# Mutating an antibody Fv against a Bacteroidota VWA domain-containing protein

Target, a VWA domain-containing protein from Bacteroidota: MRIILLLADTQGWLNEMGSQVIHSIQTAAKKLFSNKTYRLSVTAFAHIIERHYYKTLRHPGTGKFDVSLSEILQLIKDAATIDPQPMKGSVYFKRSLALSTAIGINKNGESSHTLTVISDEAGNIITAYPE

Starting Fv, numbered sequentially along each chain: VH: QVQLQESGPGLVAPSQSLSITCTVSGFSLTKYSVNWVRQPPGKGLEWLGMISLNGETSYNSALKSRLSISKDNSKSQVFLKMNSLHTDDTARYYCARMAAAGRNYWGQGTTVTVSS VL: DIVLTQSPASLSASVGETVTITCRASGNDLDFIAWYQQKQGKSPQLLVYYADILADGVPSRFSGSGSGTQYSLKINSLQPDDFGSYYCQHTLHGFTFGGGTKLEIK

Predicted structure:
Amino acid sequence: MRIILLLADTQGWLNEMGSQVIHSIQTAAKKLFSNKTYRLSVTAFAHIIERHYYKTLRHPGTGKFDVSLSEILQLIKDAATIDPQPMKGSVYFKRSLALSTAIGINKNGESSHTLTVISDEAGNIITAYPE
Amino acid sequence: QVQLQESGPGLVAPSQSLSITCTVSGFSLTKYSVNWVRQPPGKGLEWLGMISLNGETSYNSALKSRLSISKDNSKSQVFLKMNSLHTDDTARYYCARMAAAGRNYWGQGTTVTVSS
Amino acid sequence: DIVLTQSPASLSASVGETVTITCRASGNDLDFIAWYQQKQGKSPQLLVYYADILADGVPSRFSGSGSGTQYSLKINSLQPDDFGSYYCQHTLHGFTFGGGTKLEIK
Repeated sequence: MRIILLLADTQGWLNEMGSQVIHSIQTAAKKLFSNKTYRLSVTAFAHIIERHYYKTLRHPGTGKFDVSLSEILQLIKDAATIDPQPMKGSVYFKRSLALSTAIGINKNGESSHTLTVISDEAGNIITAYPE
Repeated sequence: QVQLQESGPGLVAPSQSLSITCTVSGFSLTKYSVNWVRQPPGKGLEWLGMISLNGETSYNSALKSRLSISKDNSKSQVFLKMNSLHTDDTARYYCARMAAAGRNYWGQGTTVTVSS
Repeated sequence: DIVLTQSPASLSASVGETVTITCRASGNDLDFIAWYQQKQGKSPQLLVYYADILADGVPSRFSGSGSGTQYSLKINSLQPDDFGSYYCQHTLHGFTFGGGTKLEIK
């Protein structure tokens, strides 16, 4: 029941955000990465929230945002201006956005001012967390 | 349309070197990494190595001393070289573009038999 | 390199059954685990990446789960087309494969 209620709440919020996320990403992606995309799907955002939102409990020991869902989405959008760096020995890219205020707790339990966003080679966002 | 196609020698003698070419289309090697994977007959998949968009390489540590991966971005080709072949290097060799946009693209693979 | 221990090595099941295949990682709990299906004589096809995200075009009867060092692929309501081999793969800092699971019709 608790997992179903969490999914239902998340699903309702994701449906509302899905239209905004898809529209926003398509527009931004045409402009931001030397004609490359930086995109966030509804599914990817749901996985970020499941793993990295302080109210979710399924993935202990990970970095956790302690700001609102709307703020998390805006932080991910803001990272679009960061040049992605290829991660050695993988197909993934990392963006690190430094911030003036804390956004949560990293995996070591420390207050974090750094957003990390991981994307694939095509610019699809895989995950994001305080680092 | 994204495609990868391997071209290799088929039969190679032990102690010789293997060279396989992966020709890609539908994407740029300056934007995507390419991976090499092999599968011995009746056995599982073994990752060999990769070349990233910027030309950096990473290799399976067990095979690193015998492997070399390079590419020619302008020809859309990626090259695998393996030295000092043994009969247990007999396998189907694949090139692949992995984990992009929730999709992987694999070549058909080319069979290399190491035998005298 | 990360070692992935996949179990079972083989599995027999009937159409309509639900099966679960497991993958244990020797370390690194960042959840960069993929699952592949390989049918006889074909190239591998991606099913799941980042532990639980379905790849494009993959039916929803497939699902990935797990975190840390323990991961699973679940196939609900097996179809005839689902029989073949399944591999887990670590996809960060090298691309190690598990040993595979052969799923056969009972």

All structures and outcomes here are computed predictions, and none has been tested by experiment.

## Candidate 1: H:M98F

H:M98 in CDR-H3 only grazes V91 and E121 (H: and L: mark the antibody's heavy and light chains; unprefixed residues are the target's). Against the target, the H:M98F form is predicted to perform on a par with the starting design, which remains the current lead. The phenylalanine merely brushes V91, so its ring appears to add little useful surface.

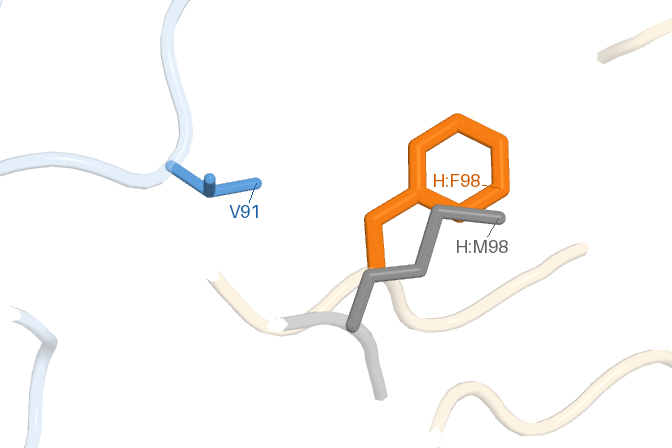
H:M98F near V91, with the old side chain in gray, the new one in orange and target residues in blue. Only one of the repeated predictions is pictured each time, with dashes for its possible hydrogen bonds; only those that persist from model to model count as bonds in the text.

## Candidate 2: L:L30D

L:L30 in CDR-L1 has no lasting contact with the target. With aspartate here, the modelled hold on the target is tighter, and L:L30D is carried forward. The carboxylate forms a salt bridge with the loop residue K107, and H:A101 comes to rest against N124. The likely benefit is that an idle hydrophobic side chain gives way to one that complements a nearby positive charge.

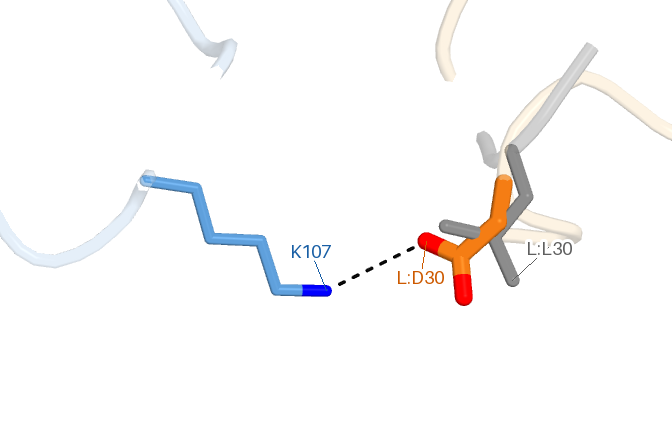
L:L30D with target K107.

## Candidate 3: H:L53A and H:A100R

H:L53 in CDR-H2 lies against F93, and H:A100 in CDR-H3 against Y92. Judged against the current lead, H:L53A with H:A100R confers greatly diminished predicted binding, and both are dropped. The model cannot place the antibody reliably, so there are no new contacts to read. Shortening the leucine may remove hydrophobic packing, or the long, charged arginine may not fit; the pair leaves this unresolved.

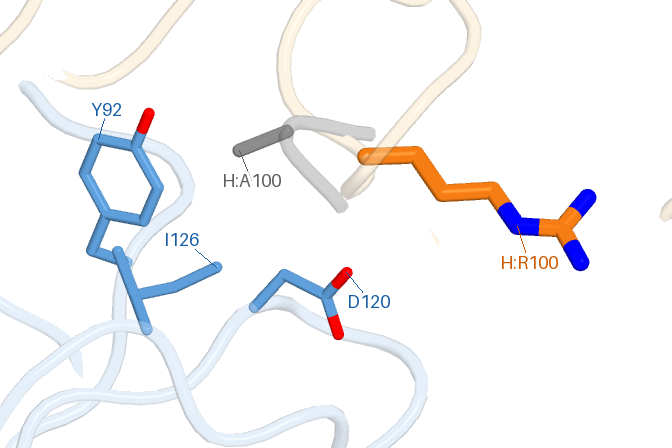
H:A100R with target Y92, D120 and I126.

## Candidate 4: L:F95H

L:F95 in CDR-L3 rests against the target loop at S90 and V91. The L:F95H form is predicted to perform about as well as the current lead and is not kept. Histidine retains S90 but loses V91, while L:Y49 picks up contact with I126. The phenyl ring seems dispensable, although the new contact could be offsetting a small loss.

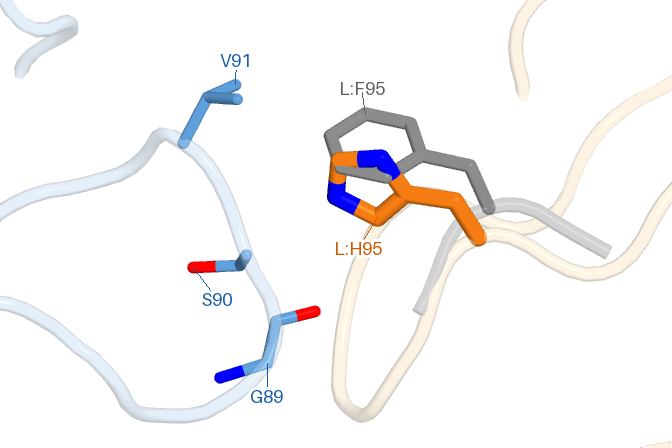
L:F95H beside target G89, S90 and V91.

## Candidate 5: L:L54D

L:L54 in CDR-L2 makes no consistent target contact. Changing it to aspartate leaves the predicted hold neither tighter nor looser, so the current lead stands. The aspartate also stays clear of the target, though L:D52 gains a backbone hydrogen bond to R2. Unlike L:D30, this added charge finds no partner, which probably explains the lack of effect.

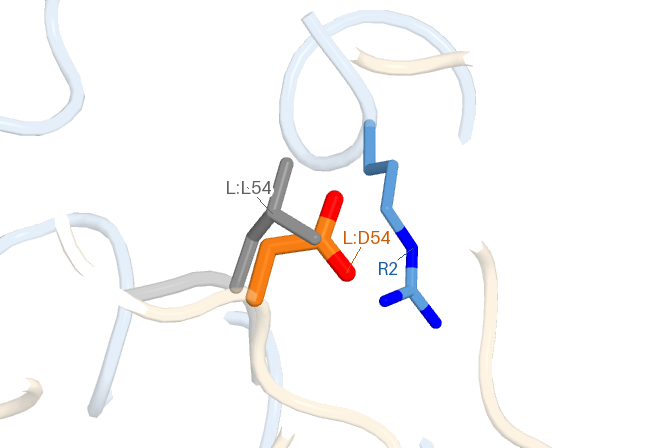
L:L54D with target R2.

## Candidate 6: L:F95T

This mutation replaces the L:F95 ring, which contacts S90 and V91, with a small polar side chain. Judged against the current lead, L:F95T confers no real change in predicted binding and is set aside. Threonine gives up that packing and hydrogen-bonds to the G89 backbone, while L:H93 loses its own backbone bond to G89. One bond apparently substitutes for another, and the ring again looks unnecessary.

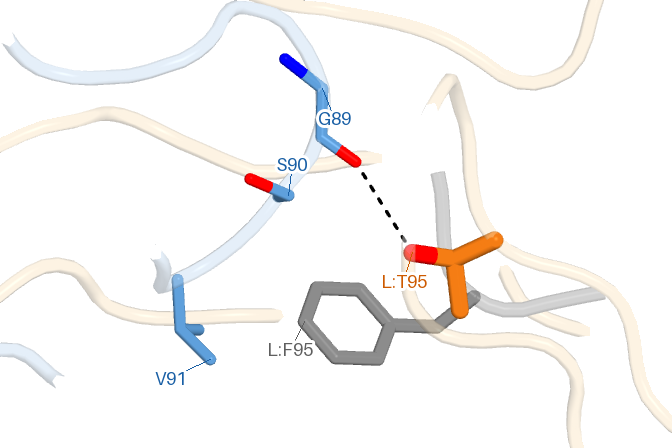
L:F95T with target G89, S90 and V91.

## Candidate 7: L:G94P

L:G94 in CDR-L3 makes a backbone-to-backbone hydrogen bond with G89. Against the target, the L:G94P form is predicted to perform far worse than the current lead and is discarded. No dependable bound arrangement emerges. Proline has no amide hydrogen to donate and sharply restricts backbone angles, either of which could disrupt the close pairing of the two loops.

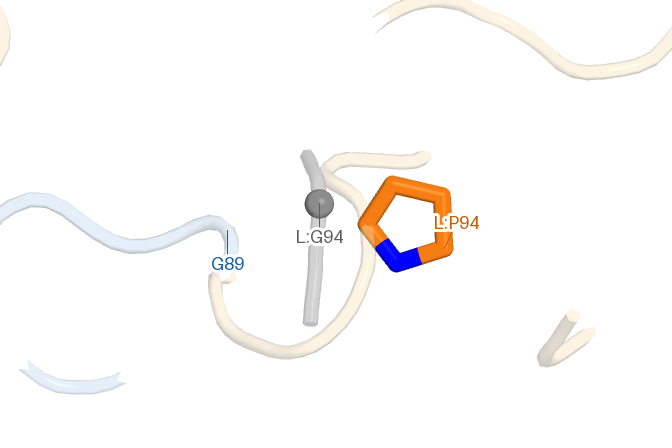
L:G94P beside target G89.

## Candidate 8: L:F95Y

Here a hydroxyl is added to L:F95, the neighbor of S90 and V91. The effect on the modelled hold is a loosening, and L:F95Y is not kept. Tyrosine preserves both contacts and adds a hydrogen bond to the V91 backbone, so the contacts alone do not explain the decline. Since the smaller histidine and threonine are tolerated, the longer side chain may crowd the site.

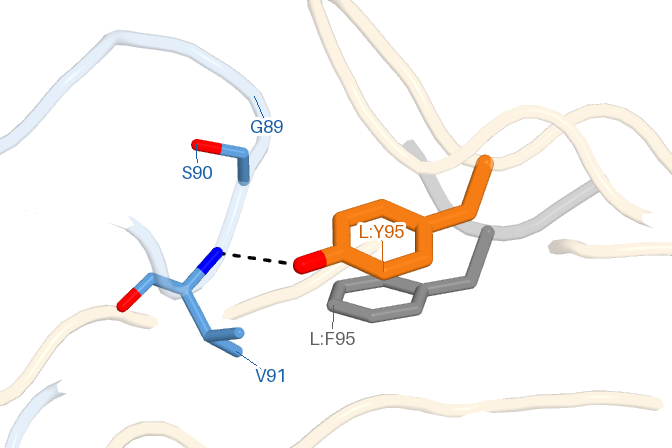
L:F95Y with target G89, S90 and V91.

## Candidate 9: L:D31F

L:D31 in CDR-L1 lies against R51, on a target helix, and forms a salt bridge with it. Judged against the current lead, L:D31F confers diminished predicted binding, so the aspartate stays.

Phenylalanine contacts R51, H59 and T62, and L:T91 gains a backbone hydrogen bond to S90. However, the salt bridge disappears, as do the hydrogen bonds from H:S33 to E121 and the contact of H:A101 with N124. The added packing apparently cannot repay the lost charge pairing and the disturbance to the heavy chain.

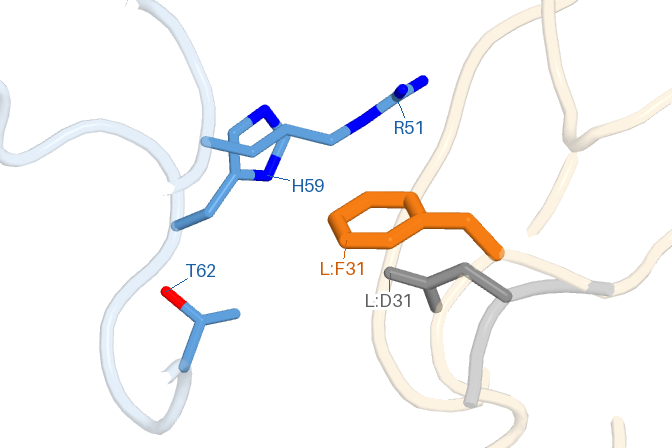
L:D31F with target R51, H59 and T62.

## Candidate 10: H:S58Y and L:F95G

H:S58 in CDR-H2 scarcely reaches K88 and G89, while L:F95 contacts S90 and V91 on the same loop. The form carrying H:S58Y and L:F95G is predicted to perform better than the current lead, and both mutations are carried forward.

The tyrosine settles against K88 and G89, and the glycine has no stable target contact. L:H93 adds a backbone-to-backbone hydrogen bond with K88, and L:Y49 meets I126. The new ring may supply useful surface while the glycine gives the loop room, but neither mutation is tested alone, so the credit belongs to the pair.

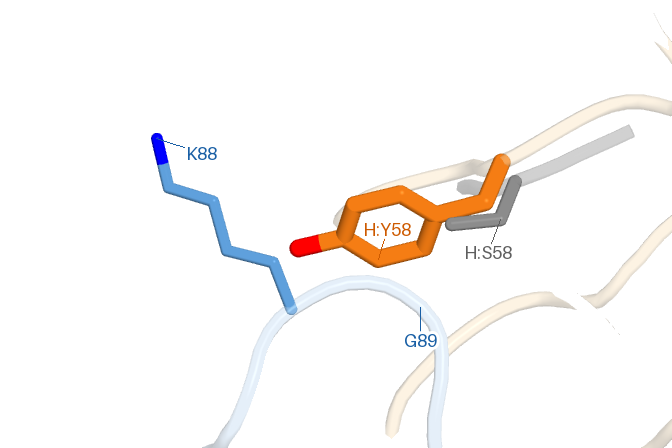
H:S58Y with target K88 and G89.

## Candidate 11: H:M50H and L:G94T

H:M50 in CDR-H2 lies against G89 and S90, and L:G94 bonds to the G89 backbone. With H:M50H and L:G94T together, the predicted hold is much looser, and neither is kept. Histidine maintains the methionine's contacts, but threonine loses the backbone bond and only skims G89. Together with the proline result, this suggests that L:94 needs glycine's small size and flexibility, although the histidine may share the blame.

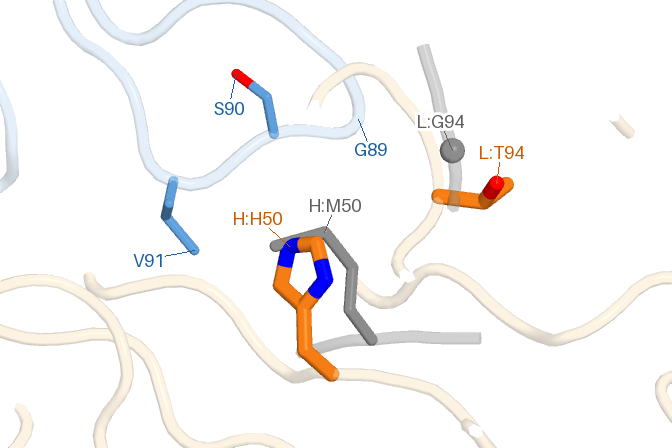
H:M50H and L:G94T with target G89, S90 and V91.

## Candidate 12: H:M98F

H:M98F is now made in the updated lead, where the methionine has only marginal contact with V91. It confers no appreciable change in predicted binding, and methionine stays. The ring grazes V91 and E121, and H:A100 gains contact with I126. In both backgrounds, extra bulk here seems to engage the target too lightly to matter.

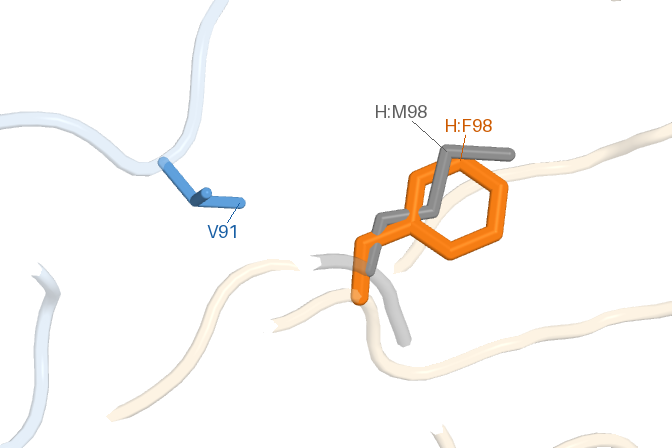
H:M98F in the updated lead, near target V91.

## Candidate 13: H:Y32G and L:D52W

H:Y32 in CDR-H1 covers E121 and A122. L:D52 in CDR-L2 hydrogen-bonds to H47 and forms a salt bridge with R51. The form carrying H:Y32G and L:D52W is predicted to perform worse than the current lead and is dropped.

The antibody shifts on the target, and the glycine holds no contact. Tryptophan lies against T43 and H47, still hydrogen-bonding to H47, but the R51 bridge is gone. H:R97 gains a salt bridge with E121, while H:A101 leaves N124 and L:I53 leaves H47. Losing the tyrosine's packing, the aspartate's charge or both could account for the decline.

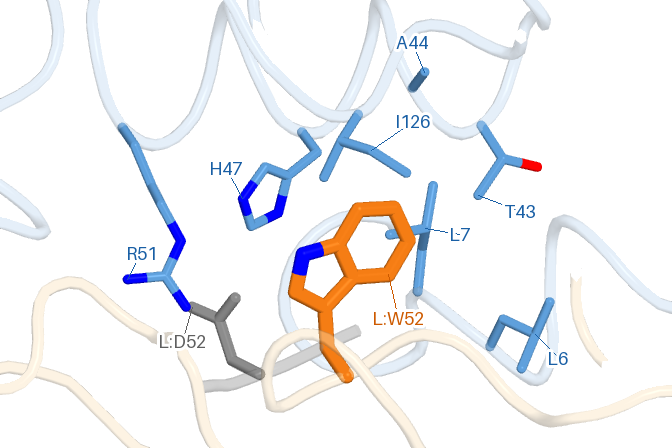
L:D52W among target residues including T43, H47 and R51.

## Candidate 14: H:S33N and L:Y50E

H:S33 in CDR-H1 hydrogen-bonds to E121, in part through backbone, and L:Y50 in CDR-L2 rests against H47, I126 and T127. With H:S33N and L:Y50E, the modelled hold is far looser, so the current lead stands. The prediction yields no trustworthy placement of the antibody. Glutamate plausibly suits the hydrophobic I126 poorly, and asparagine may upset the geometry at E121, but their effects cannot be separated.

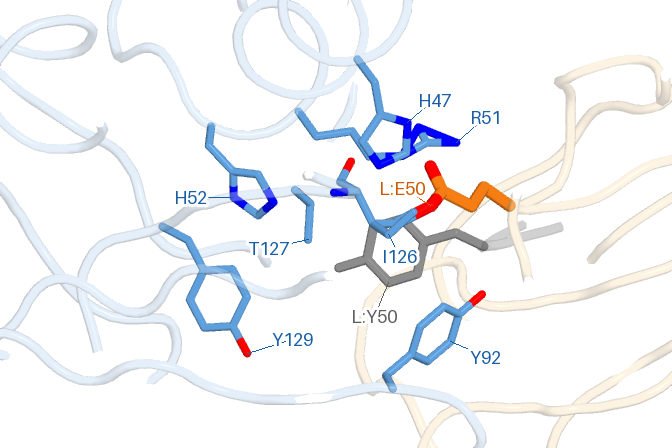
L:Y50E among target residues including H47, I126 and T127.

## Candidate 15: L:D31W and L:L92F

L:D31 contacts R51 and pairs with its charge, while L:L92 in CDR-L3 lies against M87. Judged against the current lead, L:D31W with L:L92F confers greatly diminished predicted binding, and both are discarded.

Tryptophan touches R51, H59 and T62 without a salt bridge, and phenylalanine touches M87 and S90. L:F32 loses I118, and L:H93 loses its backbone bond with K88. As with L:D31F, the missing charge is a likely cost, and the larger residue at L:92 may also disturb the loop pairing.

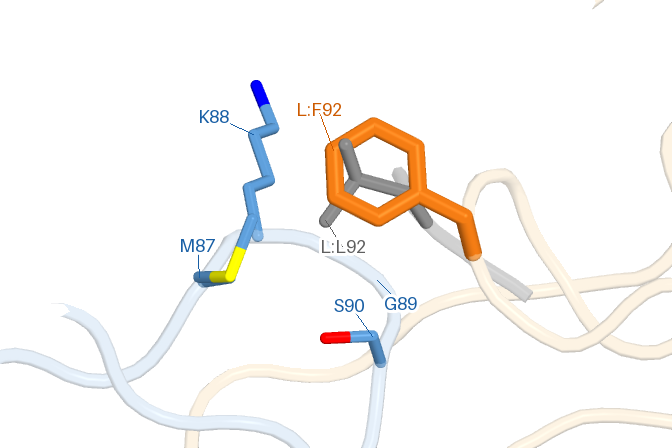
L:L92F with target M87, K88, G89 and S90.

## Candidate 16: H:A101G

H:A101 in CDR-H3 makes a backbone hydrogen bond to D120 and rests against N124. Against the target, the H:A101G form is predicted to perform better than the current lead and is carried forward. Glycine keeps the D120 bond, but the N124 contact goes, as does that of L:Y49 with I126. These changes do not explain the gain; possibly a freer backbone lets CDR-H3 sit more comfortably beside D120.

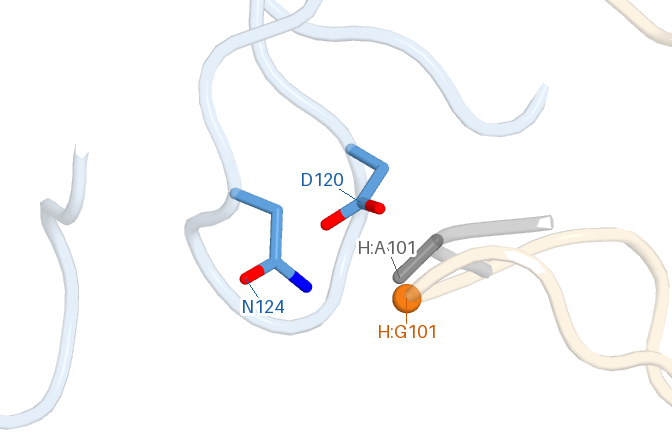
H:A101G with target D120 and N124.

## The final design and what the target favors

Candidate 16 is the best overall, combining L:L30D, H:S58Y, L:F95G and H:A101G. It is predicted to bind far better than the starting design, and its interface is modelled with confidence.

Final sequence: VH: QVQLQESGPGLVAPSQSLSITCTVSGFSLTKYSVNWVRQPPGKGLEWLGMISLNGETYYNSALKSRLSISKDNSKSQVFLKMNSLHTDDTARYYCARMAAGGRNYWGQGTTVTVSS VL: DIVLTQSPASLSASVGETVTITCRASGNDDDFIAWYQQKQGKSPQLLVYYADILADGVPSRFSGSGSGTQYSLKINSLQPDDFGSYYCQHTLHGGTFGGGTKLEIK

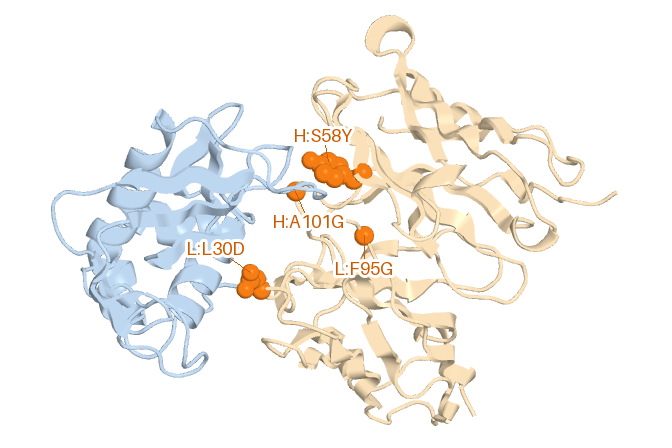
The whole final complex, with the target in pale blue, the antibody in pale orange and side chains that differ from the start as orange spheres.

The predictions favor acidic side chains facing the target's basic residues: L:D30 at K107, and L:D31 and L:D52 at R51. Along the loop from M87 to V91, they favor backbone pairing through L:H93 and L:G94, flanked by L:L92, H:M50 and H:M98, with aromatic H:Y58 and side-chain-free L:G95 adopted together. At the loop from D120 to A122, small residues supply hydrogen bonds, H:G101 to D120 and H:S33 to E121, with packing from H:A100 and H:Y32.

Hydrophobic and aromatic side chains complete the modelled interface: H:L53 at F93, L:F32 at M87 and Y92, L:Y50 at I126 and T127, and L:I53 at H47. The evidence for these is less direct, since they are either untested or changed only in paired mutations.

The predictions disfavor trading the R51 salt bridges for aromatic bulk, replacing the glycine at L:94, and placing tyrosine at L:95. Charge without a partner at L:54 and a ring at H:98 bring no predicted benefit. Overall, they favor matched charges and close backbone pairing over simply adding contacts.